User: What surface does this nanobody cover on its target, a DUF7344 domain-containing protein from Halovivax?

Target: MPETVVDGDGSTVWRLLGEPRRHHVLRHLDDTGETTTADLSRAITEYCDGDDEQVRLALRHVDVPKLADADVLEYDPERDRIEPTPRVETLCAVLDAVDERLE

Starting nanobody: QVQLVESGGRLVQTGGSLRLSCAASGDISGISDMGWFRQAPGKEREFVAAITVKDGYTYYADSVAGRFTISRDNAKNTVALQMNSLKPEDTAIYYCAAVKGSRALEDADYWGQGTQVTVSS

Folding the sequences together gives this model.
Amino acid sequence: MPETVVDGDGSTVWRLLGEPRRHHVLRHLDDTGETTTADLSRAITEYCDGDDEQVRLALRHVDVPKLADADVLEYDPERDRIEPTPRVETLCAVLDAVDERLE
Amino acid sequence: QVQLVESGGRLVQTGGSLRLSCAASGDISGISDMGWFRQAPGKEREFVAAITVKDGYTYYADSVAGRFTISRDNAKNTVALQMNSLKPEDTAIYYCAAVKGSRALEDADYWGQGTQVTVSS
Repeated sequence: MPETVVDGDGSTVWRLLGEPRRHHVLRHLDDTGETTTADLSRAITEYCDGDDEQVRLALRHVDVPKLADADVLEYDPERDRIEPTPRVETLCAVLDAVDERLE
Repeated sequence: QVQLVESGGRLVQTGGSLRLSCAASGDISGISDMGWFRQAPGKEREFVAAITVKDGYTYYADSVAGRFTISRDNAKNTVALQMNSLKPEDTAIYYCAAVKGSRALEDADYWGQGTQVTVSS
């Protein structure tokens, strides 16, 4: 099979945005920039099911890896450091457009 | 130098139950989280469940929440996955994973060899 480029295509974007928790992740990164999984968890837990530790587990083991694989953020596990890339702004613009249509 | 050994995978019927076990040995100090992933033929490996070693907090993939329970036996350094209400789409090789520090389980340094679960109609 020829290698396919899956990162950055439309279906990748919709898989990323299909989880509401990731919307809050993107908004927080757009607002604040660099963060940690602990700080990110505390910032978004009120919008999520579960307590802070469950949200932190979801971020570390599901959301951060998926977003990193799609070059939306860079993650340094040695420092627990999350850095947004310019794709955060792009994805937030998509979310804004969707929200405007649904209001 | 952590060795993970899964056991318990077998053929079960739809609606059935199965318990998987993962034993950790070797230099297990510093393991922070353990968990389960699964991979069906022709599909990407997907997250199933995670548990923190210190405090026992758990997290589940939406596809298994309410049906699967991850637990830890402190005395034996084992993690178990109780799987209830099994469906054909749960058919996969199930892998145990472990990490130290803040590392994500998807990128774990330590993986088991896998145990096959097959759910028939």

Advisor: It covers a largely helical patch, including target L57, R60, H61 and P65, with a strand and loops alongside. Numbering is sequential along each chain, not an antibody scheme. All structures and binding outcomes here are computational predictions, not experimental measurements. Each step is compared with the parent, the best design so far.

User: Would D to P at position 33 make the binder better?

Advisor: Probably not; it looks far worse. In CDR1, D33 forms a salt bridge with target R60 and hydrogen-bonds to target H61 while lying against it. Proline can make neither polar link, which may be why the model cannot place this variant reliably.

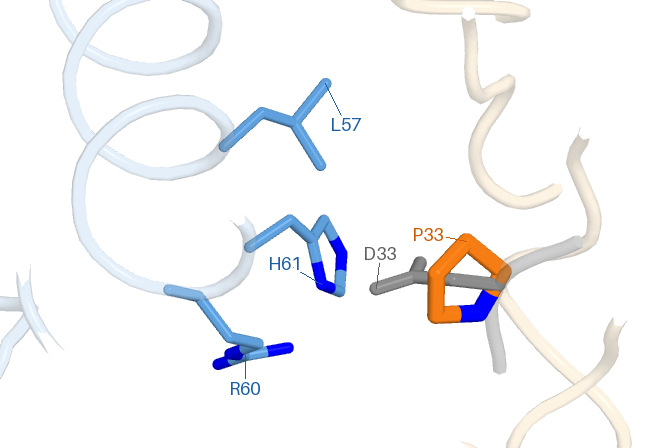
D to P at position 33, laid onto the parent's pose, with the old side chain gray, the new one orange, and target L57, R60 and H61 blue. In every panel, a dashed line is a polar contact in that particular model; the discussion ignores those that don't recur across predictions.

User: I'm worried R to Y at position 103 might wreck binding. Should I be?

Advisor: No, it is predicted to enhance it. The CDR3 arginine only grazes target R60, H61 and P77. Tyrosine rests against target P77 and E78 and hydrogen-bonds to E78, so a ring with a polar tip seems to suit this loop. This becomes the parent.

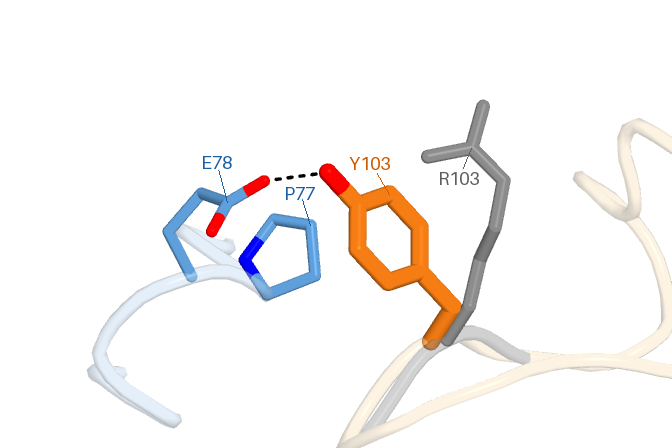
R to Y at position 103, with target P77 and E78.

User: Does the variant with T to S at position 52 bind less well than the parent?

Advisor: No, it is predicted to bind better, and it is kept. In CDR2, threonine presses on target L57, whereas serine just brushes R56 and L57. Binder D33 switches its salt bridge from target R60 to R56, and binder D55 nears the like-charged target E53. These contacts don't clearly explain the gain.

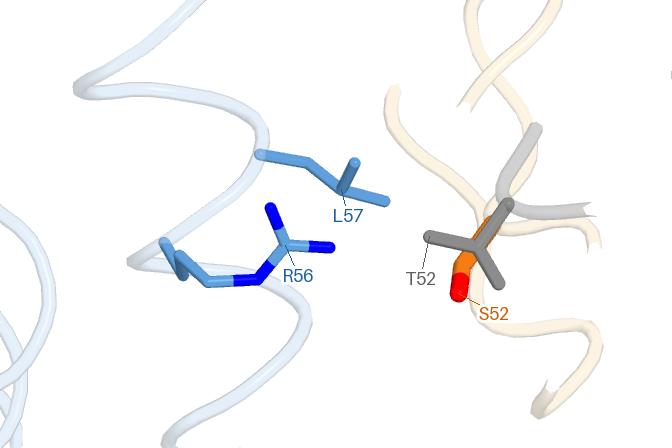
T to S at position 52, with target R56 and L57.

User: Tell me if E to P at position 106 compromises binding.

Advisor: Yes, predicted binding is compromised, so the parent stays. The contacts would suggest otherwise: a CDR3 acid near the like-charged target D69 gives way to a ring against target H61 and P65, and binder G101 gains a backbone hydrogen bond to target R60. Framework F47 does lose contact with target H61, but the cause is unclear.

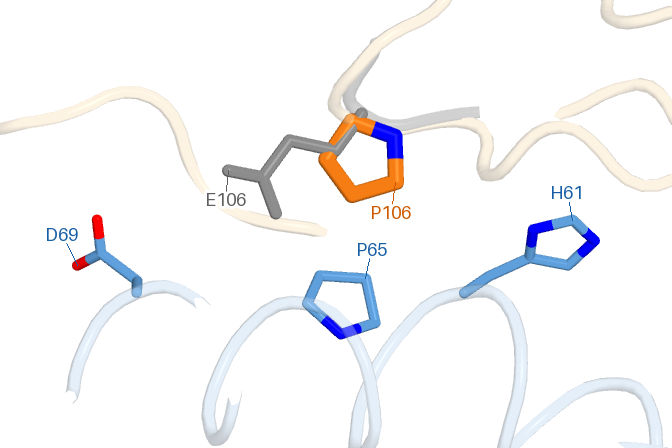
E to P at position 106, with target H61, P65 and D69.

User: Would L to D at position 105 help or hurt the interaction?

Advisor: It is predicted to hurt badly. L105 in CDR3 lies against target H61 and hydrogen-bonds to it through the backbone. With aspartate, no dependable complex emerges, plausibly because a short, charged side chain cannot provide leucine's nonpolar cover.

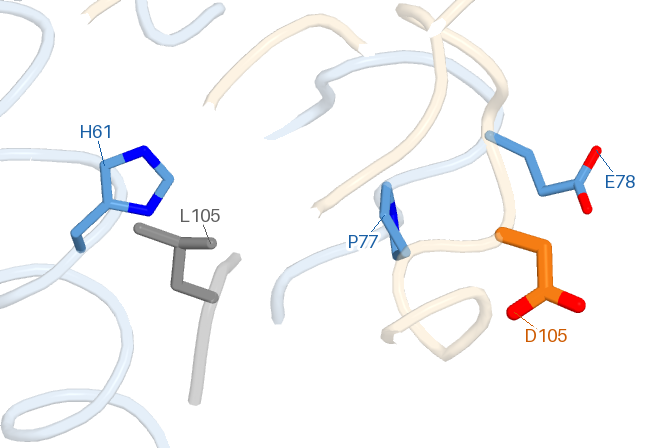
L to D at position 105, laid onto the parent's pose, with target H61, P77 and E78.

User: Would V to L at position 99, G to L at 101 and Y to D at 103 together make the binder better?

Advisor: Probably not; it looks far worse, with no reliable placement. In CDR3, V99 and G101 only skim target H61 and R60, respectively, while Y103 engages target P77 and E78. An acid near E78 could be repelled, but no single replacement can be blamed.

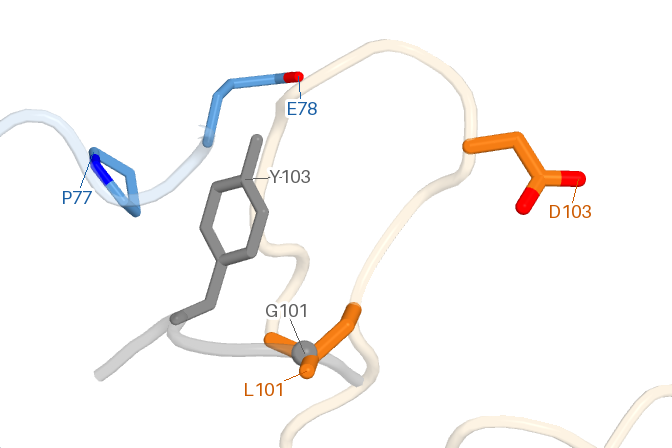
Y to D at position 103 and G to L at 101, laid onto the parent's pose, with target P77 and E78.

User: I'm worried A to P at position 104 might wreck binding. Should I be?

Advisor: No, predicted binding is about the same. This CDR3 alanine touches target R60, while proline sits against target P65 and Y75, apparently an even trade. The parent stays.

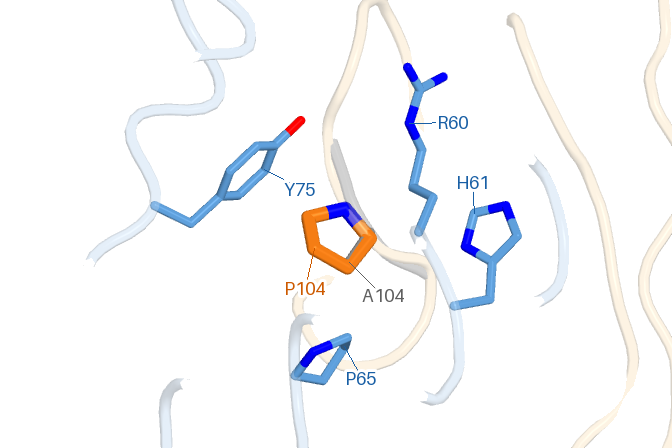
A to P at position 104, with target R60, H61, P65 and Y75.

User: With Y to S at position 57, Y to F at 59 and G to Q at 101, does the variant bind less well?

Advisor: No, just as well in the model, and the parent stays. In CDR2, serine keeps contact with target E53 but loses Q54 and the hydrogen bond to D51. Phenylalanine drops the hydrogen bond to target R21 yet still covers L57, A58 and V62. Glutamine, like glycine, only grazes target R60. Binder S52 gains a hydrogen bond to target E53, while binder D33 meets target L57 and nears the like-charged E53. Gains and losses may cancel.

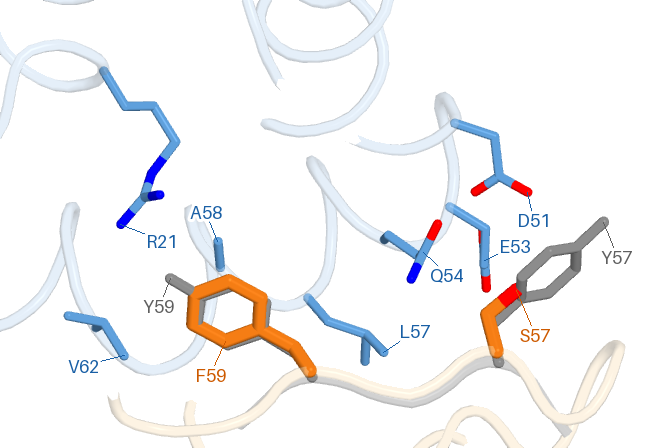
Y to F at position 59 and Y to S at 57, with target R21, D51, E53, Q54, L57, A58 and V62.

User: Tell me if combining S to N at position 102, A to P at 104 and E to P at 106 compromises binding.

Advisor: It doesn't; it is predicted to strengthen it, and all three enter the parent. In CDR3, serine has backbone hydrogen bonds to target R60 and Y75 and touches D80. Asparagine keeps the Y75 bond, hydrogen-bonds to R60 and the backbone of P77, and nestles against R60, P77 and D80. The prolines make the same contacts as they do singly, and binder F47 again leaves target H61. Since one proline alone looks neutral and the other harmful, asparagine is a plausible contributor, but it is never tested alone.

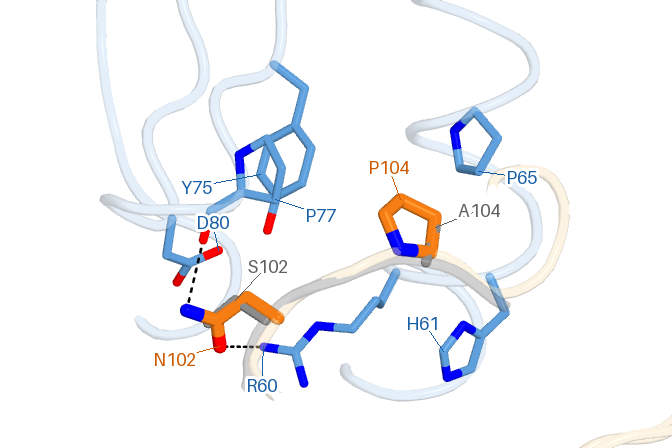
S to N at position 102 and A to P at 104, with target R60, H61, P65, Y75, P77 and D80.

User: Would Y to K at position 59 help or hurt?

Advisor: It is predicted to hurt greatly, leaving no trustworthy pose. Tyrosine covers target L57, A58 and V62 and hydrogen-bonds to R21. Lysine would bring positive charge to a nonpolar patch beside that arginine. Phenylalanine's acceptance in the earlier combination suggests the ring matters more than the hydroxyl.

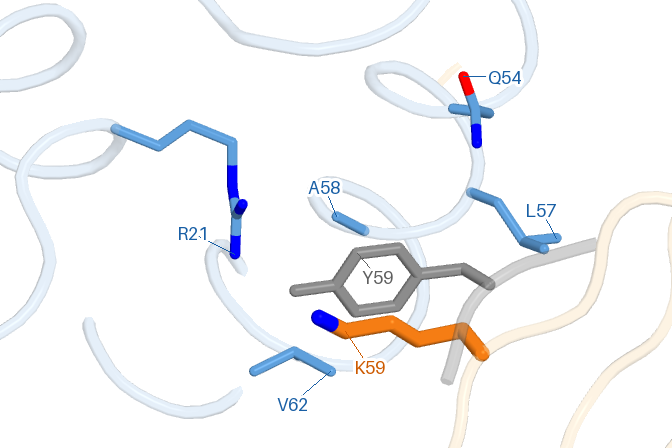
Y to K at position 59, with target R21, Q54, L57, A58 and V62.

User: Would A to N at position 50 make the binder better?

Advisor: Probably not; it looks far worse, and the model finds no convincing complex. This CDR2 alanine makes only slight contact with target L57 and H61, which explains little. A larger, polar side chain may simply not fit there.

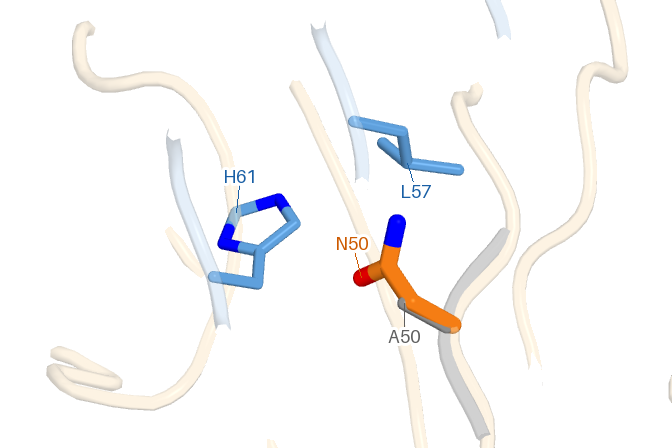
A to N at position 50, laid onto the parent's pose, with target L57 and H61.

User: I'm worried D to A at position 33 might wreck binding. Should I be?

Advisor: Yes, binding is predicted to worsen sharply, with no reliable pose. In this parent, D33 has no salt bridge but still touches and hydrogen-bonds to target H61. Alanine, like proline, lacks the carboxylate, which points to that hydrogen bond as important.

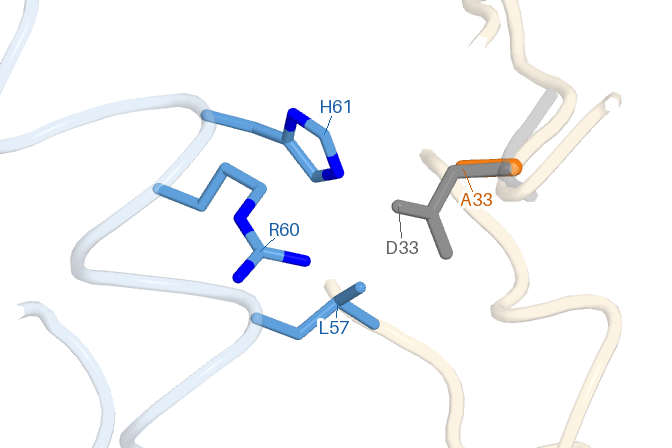
D to A at position 33, laid onto the parent's pose, with target L57, R60 and H61.

User: Does the variant with P to L at position 104 bind less well?

Advisor: Yes, far less well in the model. Proline sits against target P65 and Y75, whereas leucine meets L40, S41, L59, R60 and V64 in a shifted pose. Binder N102 loses its hydrogen bonds to target R60 and Y75, and binder D33 and E44 approach the like-charged target E53 and D69, respectively. Since alanine and proline both fit, leucine may be too bulky.

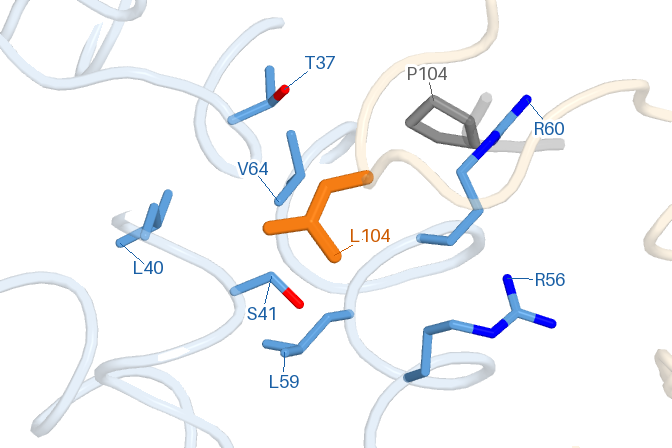
P to L at position 104, with the parent laid onto the new pose, and target T37, L40, S41, R56, L59, R60 and V64.

User: Tell me if T to F at position 58 compromises binding.

Advisor: No, predicted binding is intact, and the parent stays. Either side chain at this CDR2 position only brushes target Q54 and L57, so the ring seems to find little to grip.

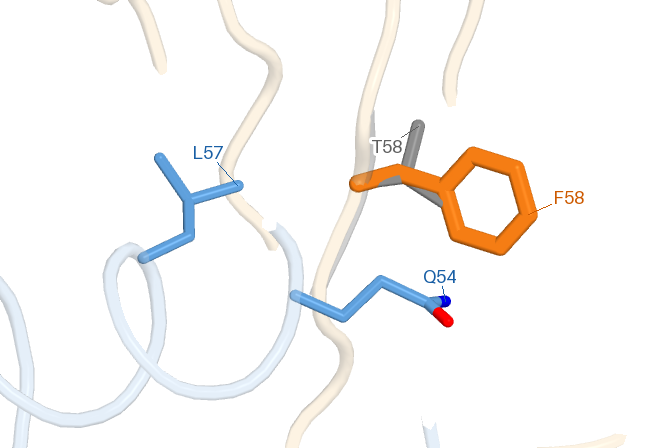
T to F at position 58, with target Q54 and L57.

User: Would D to L at position 33, Y to D at 59 and P to Y at 104 together help or hurt?

Advisor: They are predicted to hurt severely, and no credible pose remains. They remove the side chain that hydrogen-bonds to target H61, the ring over target L57, A58 and V62, and the compact residue against target P65 and Y75. Any of these could be responsible.

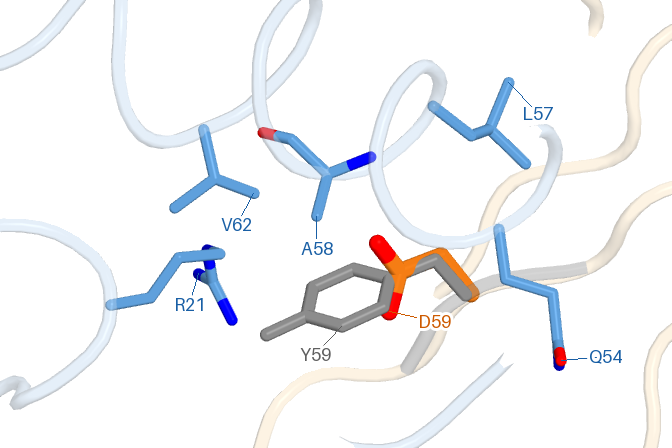
Y to D at position 59, laid onto the parent's pose, with target R21, Q54, L57, A58 and V62.

User: Would I to M at position 51, Y to N at 57 and N to I at 102 make the binder better?

Advisor: Probably not; it looks far worse, and the pose moves. Position 51 in CDR2 makes no lasting target contact either way. Asparagine at 57 keeps target E53 but loses D51 and Q54. Isoleucine at 102 loses the whole network with target R60, Y75, P77 and D80. That loss is a likely suspect, though it isn't isolated.

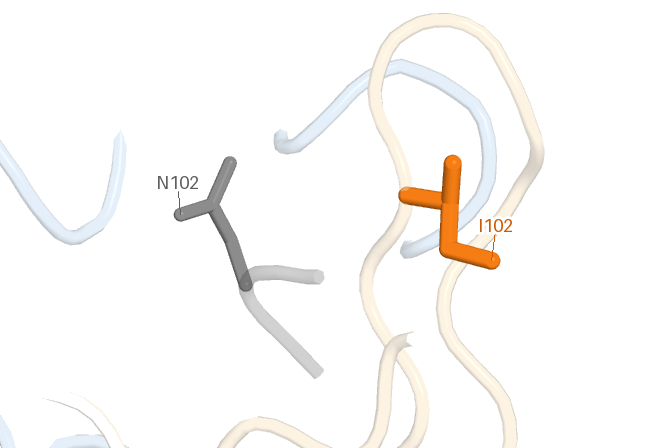
N to I at position 102, with the parent laid onto the new pose and no target residue close enough to draw.

User: I'm worried G to R at position 101 might wreck binding. Should I be?

Advisor: Yes, predicted binding falls steeply, and the model cannot settle on a pose. Glycine only skims target R60. Glutamine is tolerated here in a combination, so the trouble may be positive charge beside that arginine more than having a side chain at all.

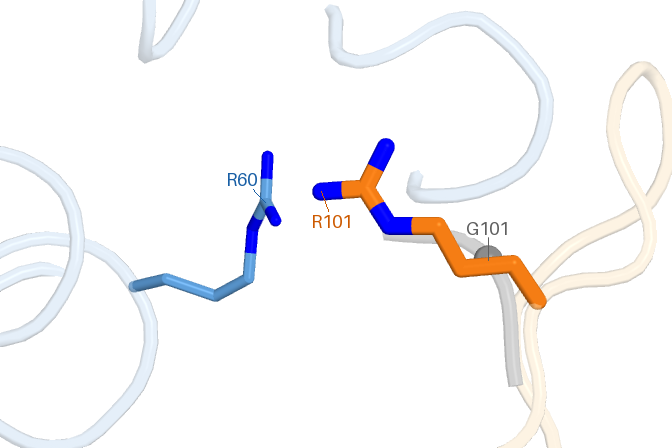
G to R at position 101, laid onto the parent's pose, with target R60.

User: Does the variant with Y to F at position 57 bind less well?

Advisor: No, just as well by prediction. Phenylalanine retains tyrosine's contacts with target D51 and E53 and loses Q54, so the hydroxyl seems dispensable. The parent stays.

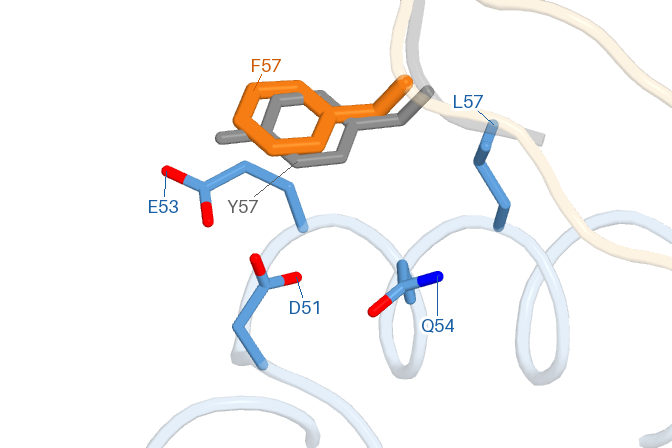
Y to F at position 57, with target D51, E53, Q54 and L57.

User: Tell me if T to S at position 58 compromises binding.

Advisor: No, binding is modelled as intact. Threonine's light touch on target Q54 and L57 gives way to a backbone hydrogen bond to Q54, with no evident benefit. The parent stays.

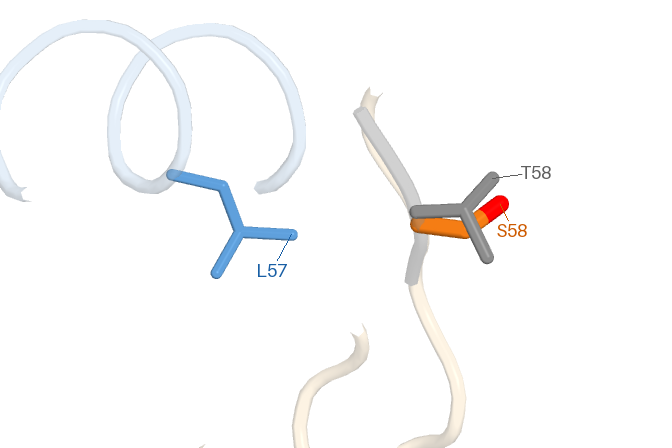
T to S at position 58, with target L57.

User: Which design is best overall, and what does this target want?

Advisor: The best carries T to S at position 52, S to N at 102, R to Y at 103, A to P at 104 and E to P at 106. It is predicted to bind far better than the start, with a confidently modelled interface.

Final nanobody: QVQLVESGGRLVQTGGSLRLSCAASGDISGISDMGWFRQAPGKEREFVAAISVKDGYTYYADSVAGRFTISRDNAKNTVALQMNSLKPEDTAIYYCAAVKGNYPLPDADYWGQGTQVTVSS

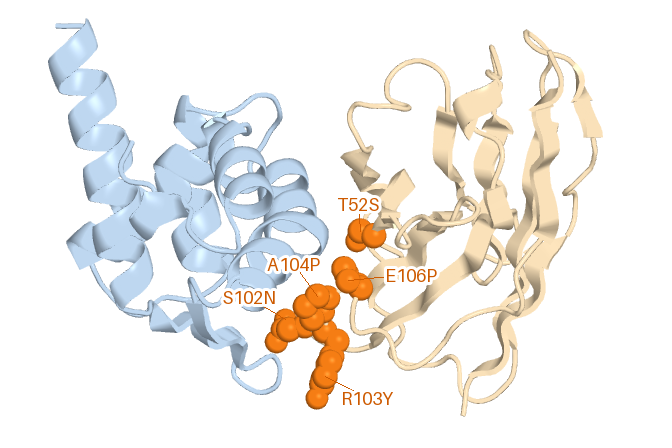
The whole final complex, with the target pale blue, the binder pale orange and the side chains that differ from the start as orange spheres.

The predictions favor holding target H61 with an aspartate at binder position 33 and a leucine at 105, and covering target L57, A58 and V62 with an aromatic ring at 59. They favor small residues at 50 and 52, and tyrosine at 103 against target P77 and E78. Asparagine at 102, hydrogen-bonding to target R60, Y75 and P77, is favored together with prolines at 104 and 106 against target P65. Binder positions 57 and 58 look more forgiving.

They argue against losing the acid at 33, putting positive charge at 59 or 101, placing an acid at 105, adding bulk at 50 or 104, and introducing proline at 106 on its own.